Researcher: The target is homoarginine-6-hydroxylase 2-ODD-C23.2 from Arabidopsis thaliana. Its site is a patch of loops and helices, and the starting design is a 114-residue helical minibinder.

Target: MVIYHRKVVFTYVRAKRFYHFLNIEMVTDFKSLLPVIDISPLLAKCDDFDMAEDAGVVEVVGKLDRACRDVGFFYVIGHGISDDLINKVKEMTHQFFELPYEEKLKIKITPTAGYRGYQRIGVNFTSGKQDMHEAIDCYREFKQGKHGDIGKVLEGPNQWPGNPQEYKDLMEKYIKLCTDLSRNILRGISLALGGSPYEFEGKMLRDPFWVMRIIGYPGVNQENVIGCGAHTDYGLLTLINQDDDKTALQVKNVDGDWIPAIPIPGSFICNIGDMLTILSNGVYQSTLHKVINNSPKYRVCVAFFYETNFEAEVEPLDIFKEKHPRKETSQVAKRVVYGQHLINKVLTTFANLVENS

Starting binder: DERVKRLIELAEELLKEAEELIKNGDLEEAIKAAEWLLLEVKYLIFLARMLMEQGDLEAARRLLQLATELINLAQEIVDLALKLNPDSEEAKRLLEEVKKLIDRLEQLLEEIKN

Structure prediction before any mutation:
């Protein structure tokens, strides 16, 4: 038999039925599922001066608004990043984590490496509980002295694996694409909040810092192993590229229930962070999420965190204070210095890592 | 209107920053400054169109005049970058964007006349 059903056609039919199943009149146990947003109409117009009026953009913006007001998590499809690149990122990450421990330690985190590099299984804690994962921490590189004494802690290059040999070039290409994708999604979110497309590209936001955590979760033979404890993300937007064949990510919905983020092949999972909550004047709330591992298979997750400028003092944007005013009796919205918070977290994480080695 | 005043102030700050980067000869940072200038132009155009819809044509004209100054500076940066490195893909991309923005500004300024 000719393999008549090409993988593309079969995958499309299954995805359409799965999406329909998720997004209409389901019983209450399916209303807990995350929205799937095709952002290709947004991306087609995101550089156009008239993007705000395009009917396709308006439709995507409406979906982004609903998702960000509700659960704060959604799948992104139609994002324009090739499946080949997305899969190679995970494949090369699998190859690195499969190396002997001594090889992985060649790029271990140290202060002299700018707190960039490899962390072994079991040295990370979230809220006092051990996280059963290993990781590579990467940060945006910047010129020496750019961020003063505070930024000196993170100066220096990322420590990329030399095996696989192409790892660095692949990841730097991937980071650029994730940065551009995140910026374009934020243009849609800016419109969703009632601003111009560019409200998240102002002076303190237009040269974003980024963080990447390349995470490996070892296989387990028992239920409910904590891969990563419950938390919110600190920045603006997170893009998650994870293995397709295991559900481990759980998200806390507005009813307080933990719901599974079932992997959708070829998608990113996208969520909003604490800085977006502040910038939106509280209209969009960052979402608690965790990783619970029940699988005997090794699982990879590459998380890209799109942040503010390193030096940003983050407060509600004036346009969103005007558009979405708070009651006068509400507490004054927080003003947060991003770079100081990041450095404090980096130093605390490393101190805990040393204590548990 | 208070937002308009604040945007004018921010654009003037960006002009000063871009001029300093050109004086220091850092081509990569100057190209980045040109990108930021063009981003500010896009924002000014968005606000000018909103003001035109509200009937405040004088404020819209002022924003479009500021946007024209920013484009001219960005074009100078891009022209210098291409003179120093004709193969710069970033500078080529910015040059095309400058051309599109100039056309858009001319269109909007003509609409204000009518």
């Amino acid at each position: 038999m000719v393999i008549y059903h090409r993988k593309v056609v079969f995958t499309y039919v299954r995805a359409k039925r799965f999406y329909h199943f998720l997004n209409i009149e389901m019983v209450t146990d399916f209303k807990s599922l995350l929205p799937v947003i095709d952002i290709s109409p947004l991306l087609a117009k995101c550089d156009d001066f008239d993007m705000a009026e395009d009917a396709g953009v308006v439709e995507v913006v409406g979906k982004l608004d609903r998702a960000c007001r509700d659960v704060g998590f959604f799948y992104v499809i139609g994002h324009g990043i090739s499946d080949d690149l997305i899969n190679k990122v995970k494949e090369m990450t699998h190859q690195f984590f499969e190396l002997p421990y001594e090889e992985k330690l060649k790029i271990k985190i140290t202060p002299t490496a700018g707190y960039r590099g490899y962390q072994r299984i079991g040295v990370n804690f979230t809220s006092g509980k051990q996280d059963m994962h290993e990781a590579i921490d990467c940060y945006r590189e910047f010129k020496q002295g750019k961020h003063g004494d505070i930024g000196k802690v993170l100066e220096g290059p990322n420590q990329w694996p030399g095996n696989p040999q192409e790892y660095k070039d692949l990841m730097e290409k991937y980071i650029k694409l994730c940065t551009d994708l995140s910026r374009n999604i934020l243009r849609g979110i800016s419109l969703a909040l009632g601003g111009s497309p560019y409200e998240f590209e102002g002076k303190m936001l237009r040269d974003p810092f980024w963080v990447m955590r390349i995470i490996g979760y070892p296989g387990v033979n028992q239920e409910n192993v904590i891969g990563c404890g419950a938390h919110t993300d600190y920045g603006l937007l997170t893009l998650i590229n994870q293995d397709d064949d295991k559900t481990a990510l759980q998200v806390k919905n507005v009813d307080g229930d933990w719901i599974p983020a079932i992997p959708i092949p070829g998608s990113f999972i996208c969520n909003i962070g604490d800085m977006l909550t502040i910038l939106s004047n509280g209209v969009y709330q960052s979402t608690l999420h965790k990783v619970i591992n029940n699988s005997p298979k090794y699982r990879v997750c590459v998380a890209f965190f799109y942040e503010t400028n390193f030096e940003a003092e983050v407060e509600p944007l004036d346009i969103f204070k005007e558009k979405h005013p708070r009651k006068e009796t509400s507490q004054v919205a927080k003003r947060v210095v991003y770079g100081q918070h990041l450095i404090n977290k980096v130093l605390t994480t490393f101190a805990n890592l040393v204590e548990n080695s | 209107d208070e937002r308009v005043k604040r945007l004018i102030e921010l654009a003037e700050e960006l002009l000063k920053e871009a001029e300093e980067l050109i004086k220091n000869g850092d081509l990569e940072e100057a190209i980045k400054a040109a990108e930021w200038l063009l981003l500010e132009v896009k924002y000014l155009i968005f606000l000018a169109r909103m003001l035109m819809e509200q009937g405040d044509l004088e404020a819209a004209r002022r924003l479009l005049q500021l946007a024209t100054e920013l484009i001219n500076l960005a074009q100078e940066i891009v022209d210098l970058a291409l003179k120093l490195n004709p193969d710069s893909e970033e500078a080529k991309r910015l040059l095309e964007e400058v051309k599109k923005l100039i056309d858009r500004l001319e269109q909007l300024l003509e609409e204000i006349k009518n």

Modeller: The site offers target Phe49, Pro197 and Tyr198 for packing, among many charged side chains. The structures are computed, so every effect on binding is a prediction rather than a measurement.

Researcher: In binder helix 2, Leu39 rests against target Tyr198 and Glu201, and Glu40 forms a salt bridge with target Arg206. What do Leu39→Glu and Glu40→Gln do?

Modeller: Predicted affinity falls sharply, and no reliable pose emerges. Placing an acid beside target Glu201 and removing a salt bridge could both contribute.

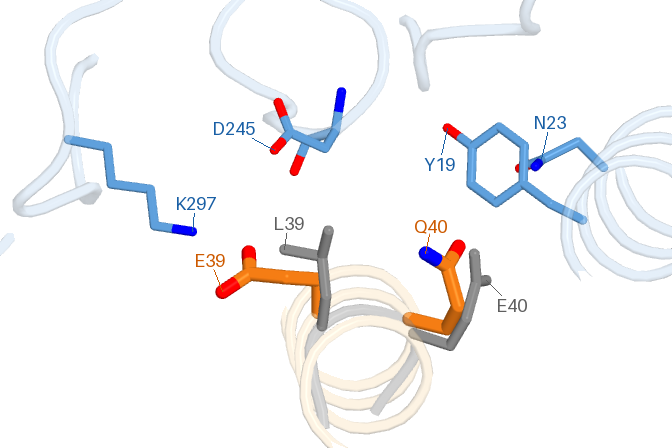
Leu39→Glu and Glu40→Gln, with the old binder overlaid on the new pose, old side chains gray, new ones orange, and target Tyr19, Asn23, Asp245 and Lys297 blue. The close-ups each come from a single predicted structure, whose polar contacts are dashed; the description keeps to bonds found in a majority of the models.

Researcher: In helix 1, Leu10 touches target Lys203, and Glu13 pairs with its charge. What about Leu10→Met and Glu13→Tyr?

Modeller: The variant is predicted to bind more weakly. Met10 keeps the contact, but Tyr13 makes no lasting one, and binder Asp26 loses target Lys143. The missing salt bridges may be responsible.

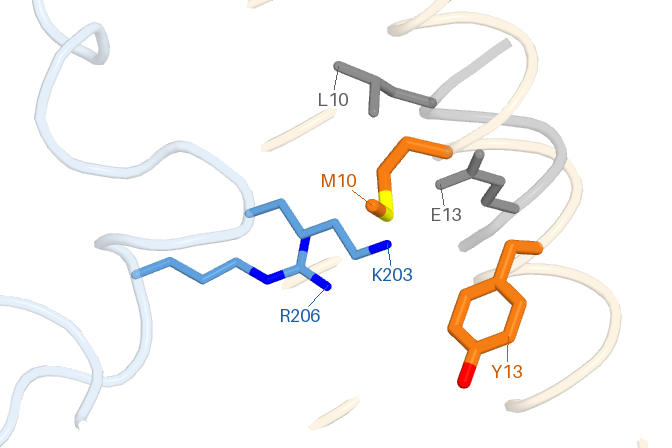
Leu10→Met and Glu13→Tyr near target Lys203 and Arg206.

Researcher: And Leu10→Trp alone, at that contact with target Lys203?

Modeller: Predicted binding is essentially unchanged. Trp10 also reaches target Gly202, but binder Tyr43 leaves target Ser196, so gains and losses may cancel.

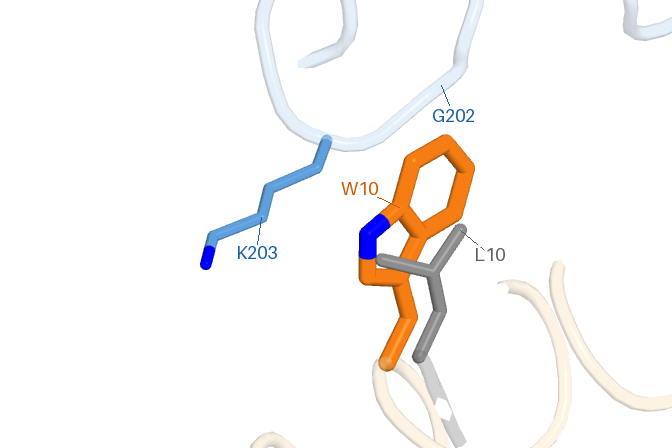
Leu10→Trp beside target Gly202 and Lys203.

Researcher: Still from the starting design, what if both partners of target Lys203 change through Leu10→Tyr and Glu13→Leu?

Modeller: Predicted affinity rises slightly, making this the running best. Both residues lie against target Lys203, and Tyr10 adds packing and a hydrogen bond with target Arg206, perhaps outweighing the lost salt bridge.

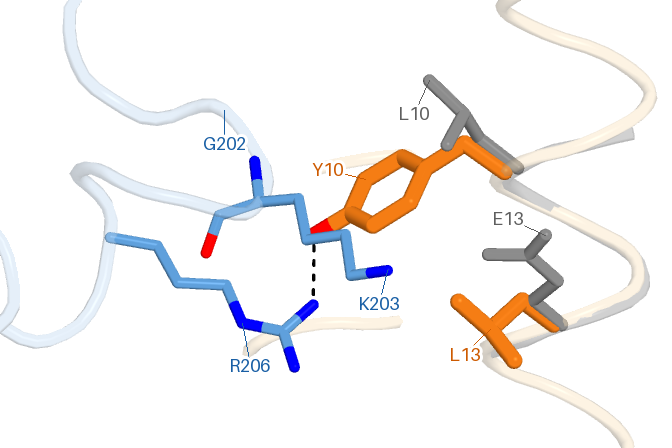
Leu10→Tyr and Glu13→Leu with target Gly202, Lys203 and Arg206.

Researcher: Tyr10→Ala and Leu13→Glu replace those same residues, while Ala30→Leu and Leu47→Glu alter helix 2 positions without stable target contacts. What follows?

Modeller: Predicted binding is greatly improved, and all four carry forward. Glu13 regains its salt bridge to target Lys203, but Ala10 and Leu30 have no steady partner, and Glu47 sits near the like-charged target Glu199. These contacts don't explain so large a gain.

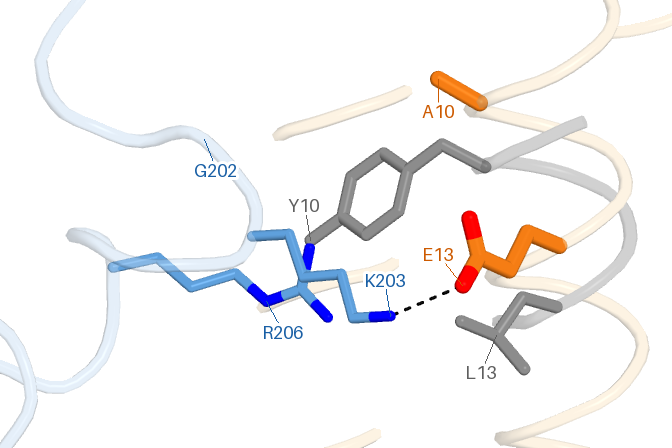
Tyr10→Ala and Leu13→Glu near target Gly202, Lys203 and Arg206.

Researcher: Next come Lys5→Glu, Glu40→Asp and Glu47→Tyr. Of the old residues, only Glu47 now stays near the target, by its Glu199.

Modeller: Predicted affinity holds level, so none is kept. Asp40 pairs with target Arg206, while Tyr47 meets target Ser196 and Ile319 and hydrogen-bonds to target Glu199. Losses elsewhere, including binder Arg3's bridge to that glutamate, may offset this.

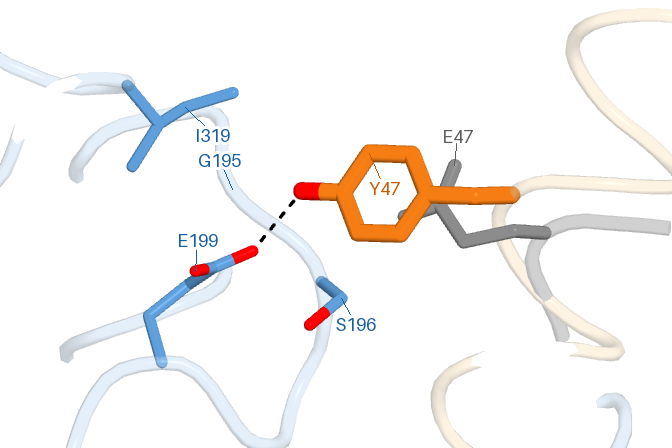
Glu47→Tyr among target Gly195, Ser196, Glu199 and Ile319.

Researcher: What about Ala10→Arg and Leu30→Ala, at positions lacking target partners, plus Glu47→Ala beside target Glu199?

Modeller: This is expected to be a much weaker binder. None of the new residues engages the target consistently. Binder Arg3 trades target Glu199 and Ile319 for target Glu322, but no single cause stands out.

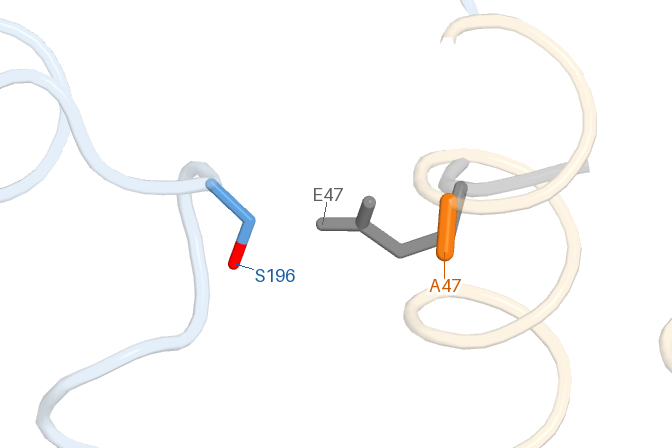
Glu47→Ala near target Ser196.

Researcher: And Ala10→Phe, Leu30→Ala and Glu47→Leu, replacing the same three residues?

Modeller: Predicted affinity falls steeply, although Phe10 touches target Lys203. Ala30 and Leu47 find no partner. Both rounds remove Leu30 and Glu47, suggesting that at least one matters, with leucine possibly supporting the binder's own fold.

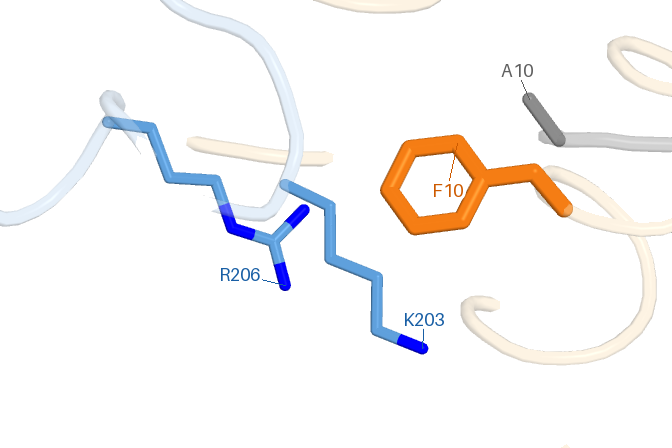
Ala10→Phe with target Lys203 and Arg206.

Researcher: Binder Leu39 touches target Tyr198 and Glu201, binder Glu53 faces the target's own Glu53, and Leu101 in helix 4 meets target Phe49. How do Leu39→Ile, Glu53→Arg and Leu101→Ala fare?

Modeller: The design is predicted to bind more tightly and becomes the running best. Ile39 and Ala101 keep those partners, while Arg53 only grazes target Glu53. Relief of charge repulsion may help, as may new contacts elsewhere, including binder Lys32 with target Asp207.

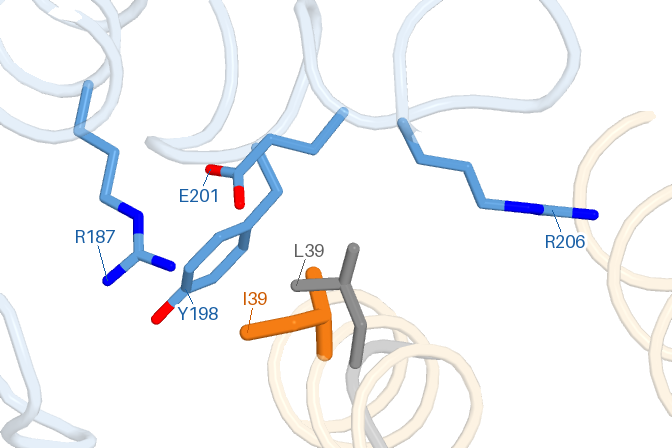
Leu39→Ile among target Arg187, Tyr198, Glu201 and Arg206.

Researcher: Binder Glu47 still neighbours target Glu199. What does Glu47→Tyr do alone?

Modeller: Predicted binding is about the same, so Glu47 stays. Tyr47 hydrogen-bonds to target Glu199 and touches target Ser196. An acid seems unnecessary here, which points tentatively to Leu30 in the earlier large shifts.

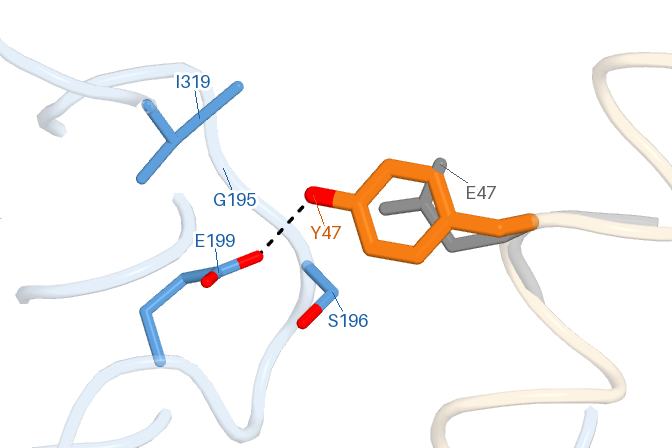
Glu47→Tyr with target Gly195, Ser196, Glu199 and Ile319.

Researcher: And Ala10→Arg alone, where alanine has no regular contact?

Modeller: Predicted affinity hardly moves, and Ala10 stays. Arg10 hydrogen-bonds to the backbone of target Tyr198 but approaches the positive target Arg206, while binder Glu13 loses target Lys203. These effects plausibly balance.

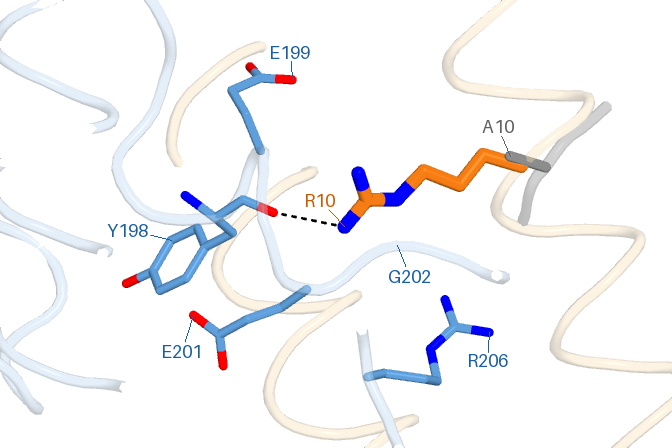
Ala10→Arg near target Tyr198, Glu201 and Arg206.

Researcher: Ile39 lies against target Tyr198 and Glu201, and Arg53 brushes target Glu53. What happens with Ile39→Leu and Arg53→Glu?

Modeller: Predicted binding is reduced. Leu39 keeps the same partners, but the two glutamates face each other again, and target Arg206 loses packing from binder Leu14 and a backbone hydrogen bond from binder Trp36. Ile39 and Arg53 stay, though their contributions can't be separated.

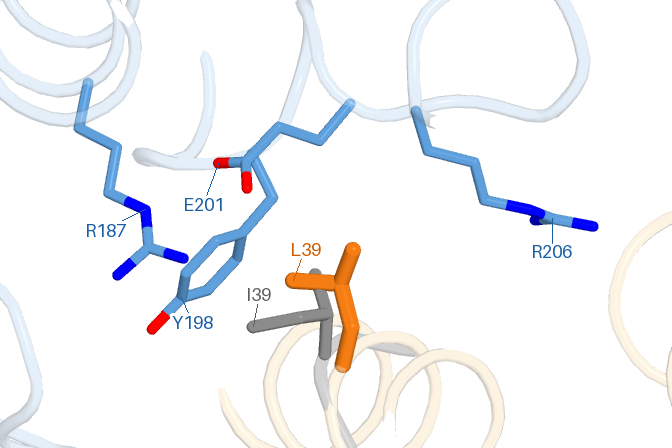
Ile39→Leu among target Arg187, Tyr198, Glu201 and Arg206.

Researcher: What of Asp1→Ser, Glu2→Pro and Ala10→Arg, toward the binder's N-terminus, where none of the three holds a target contact?

Modeller: There is no clear change in predicted affinity, and the running best stands. Arg10 hydrogen-bonds to the backbones of target Tyr198 and Glu201, perhaps offset by repulsion from target Arg206. Ser1 and Pro2 remain unengaged.

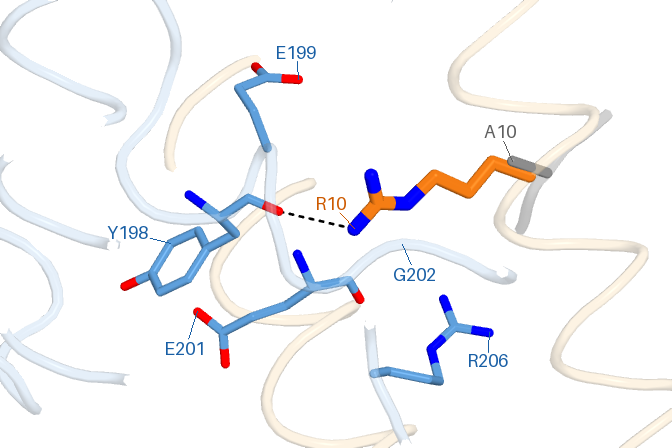
Ala10→Arg with target Tyr198, Glu201 and Arg206.

Researcher: Arg3 in helix 1 leans on target Ile319. How does the substitution Arg3→Lys do?

Modeller: Predicted binding is effectively unchanged, so Arg3 stays. Lys3 only skims target Ile319, suggesting that this packing is dispensable or compensated by a new bridge from binder Glu40 to target Arg206.

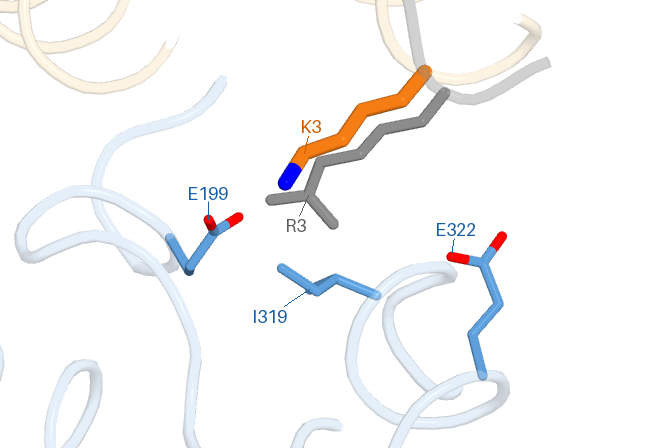
Arg3→Lys near target Glu199, Ile319 and Glu322.

Researcher: Which design is best overall?

Modeller: The one carrying Leu10→Ala, Ala30→Leu, Leu39→Ile, Leu47→Glu, Glu53→Arg and Leu101→Ala. It has a confidently modelled interface and is predicted to bind far more tightly than the start.

Final binder: DERVKRLIEAAEELLKEAEELIKNGDLEELIKAAEWLLIEVKYLIFEARMLMRQGDLEAARRLLQLATELINLAQEIVDLALKLNPDSEEAKRLLEEVKKAIDRLEQLLEEIKN

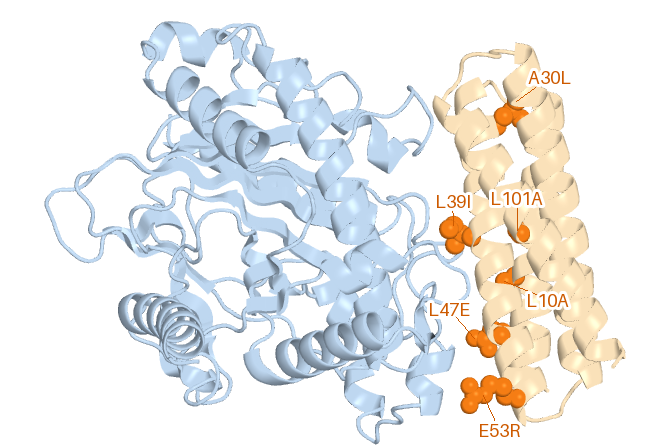
The final complex, with the target pale blue, the binder pale orange and side chains that differ from the start as orange spheres.

Researcher: What does this target want from a binder?

Modeller: The predictions favor a nonpolar and aromatic face on helix 2. Binder Trp36 covers target Arg206 and Asp207, Ile39 and Tyr43 meet target Tyr198, Ile45 meets target Phe49, and Phe46 covers target Pro197.

Around that face they favor complementary charges: binder Glu13, Glu17 and Asp26 opposite target Lys203, Arg206 and Lys143 respectively, binder Arg49 and Arg104 opposite target Asp50, and binder Arg6 opposite target Asp318 and Glu322. Most of these roles rest on modelled contacts alone.

They also favor Leu30 and the Ile39–Arg53 pair, though only within combined substitutions. They disfavor combinations that put an acid at binder position 39 or 53, and extra hydrogen bonds from position 10 or 47 are no guarantee of higher predicted affinity.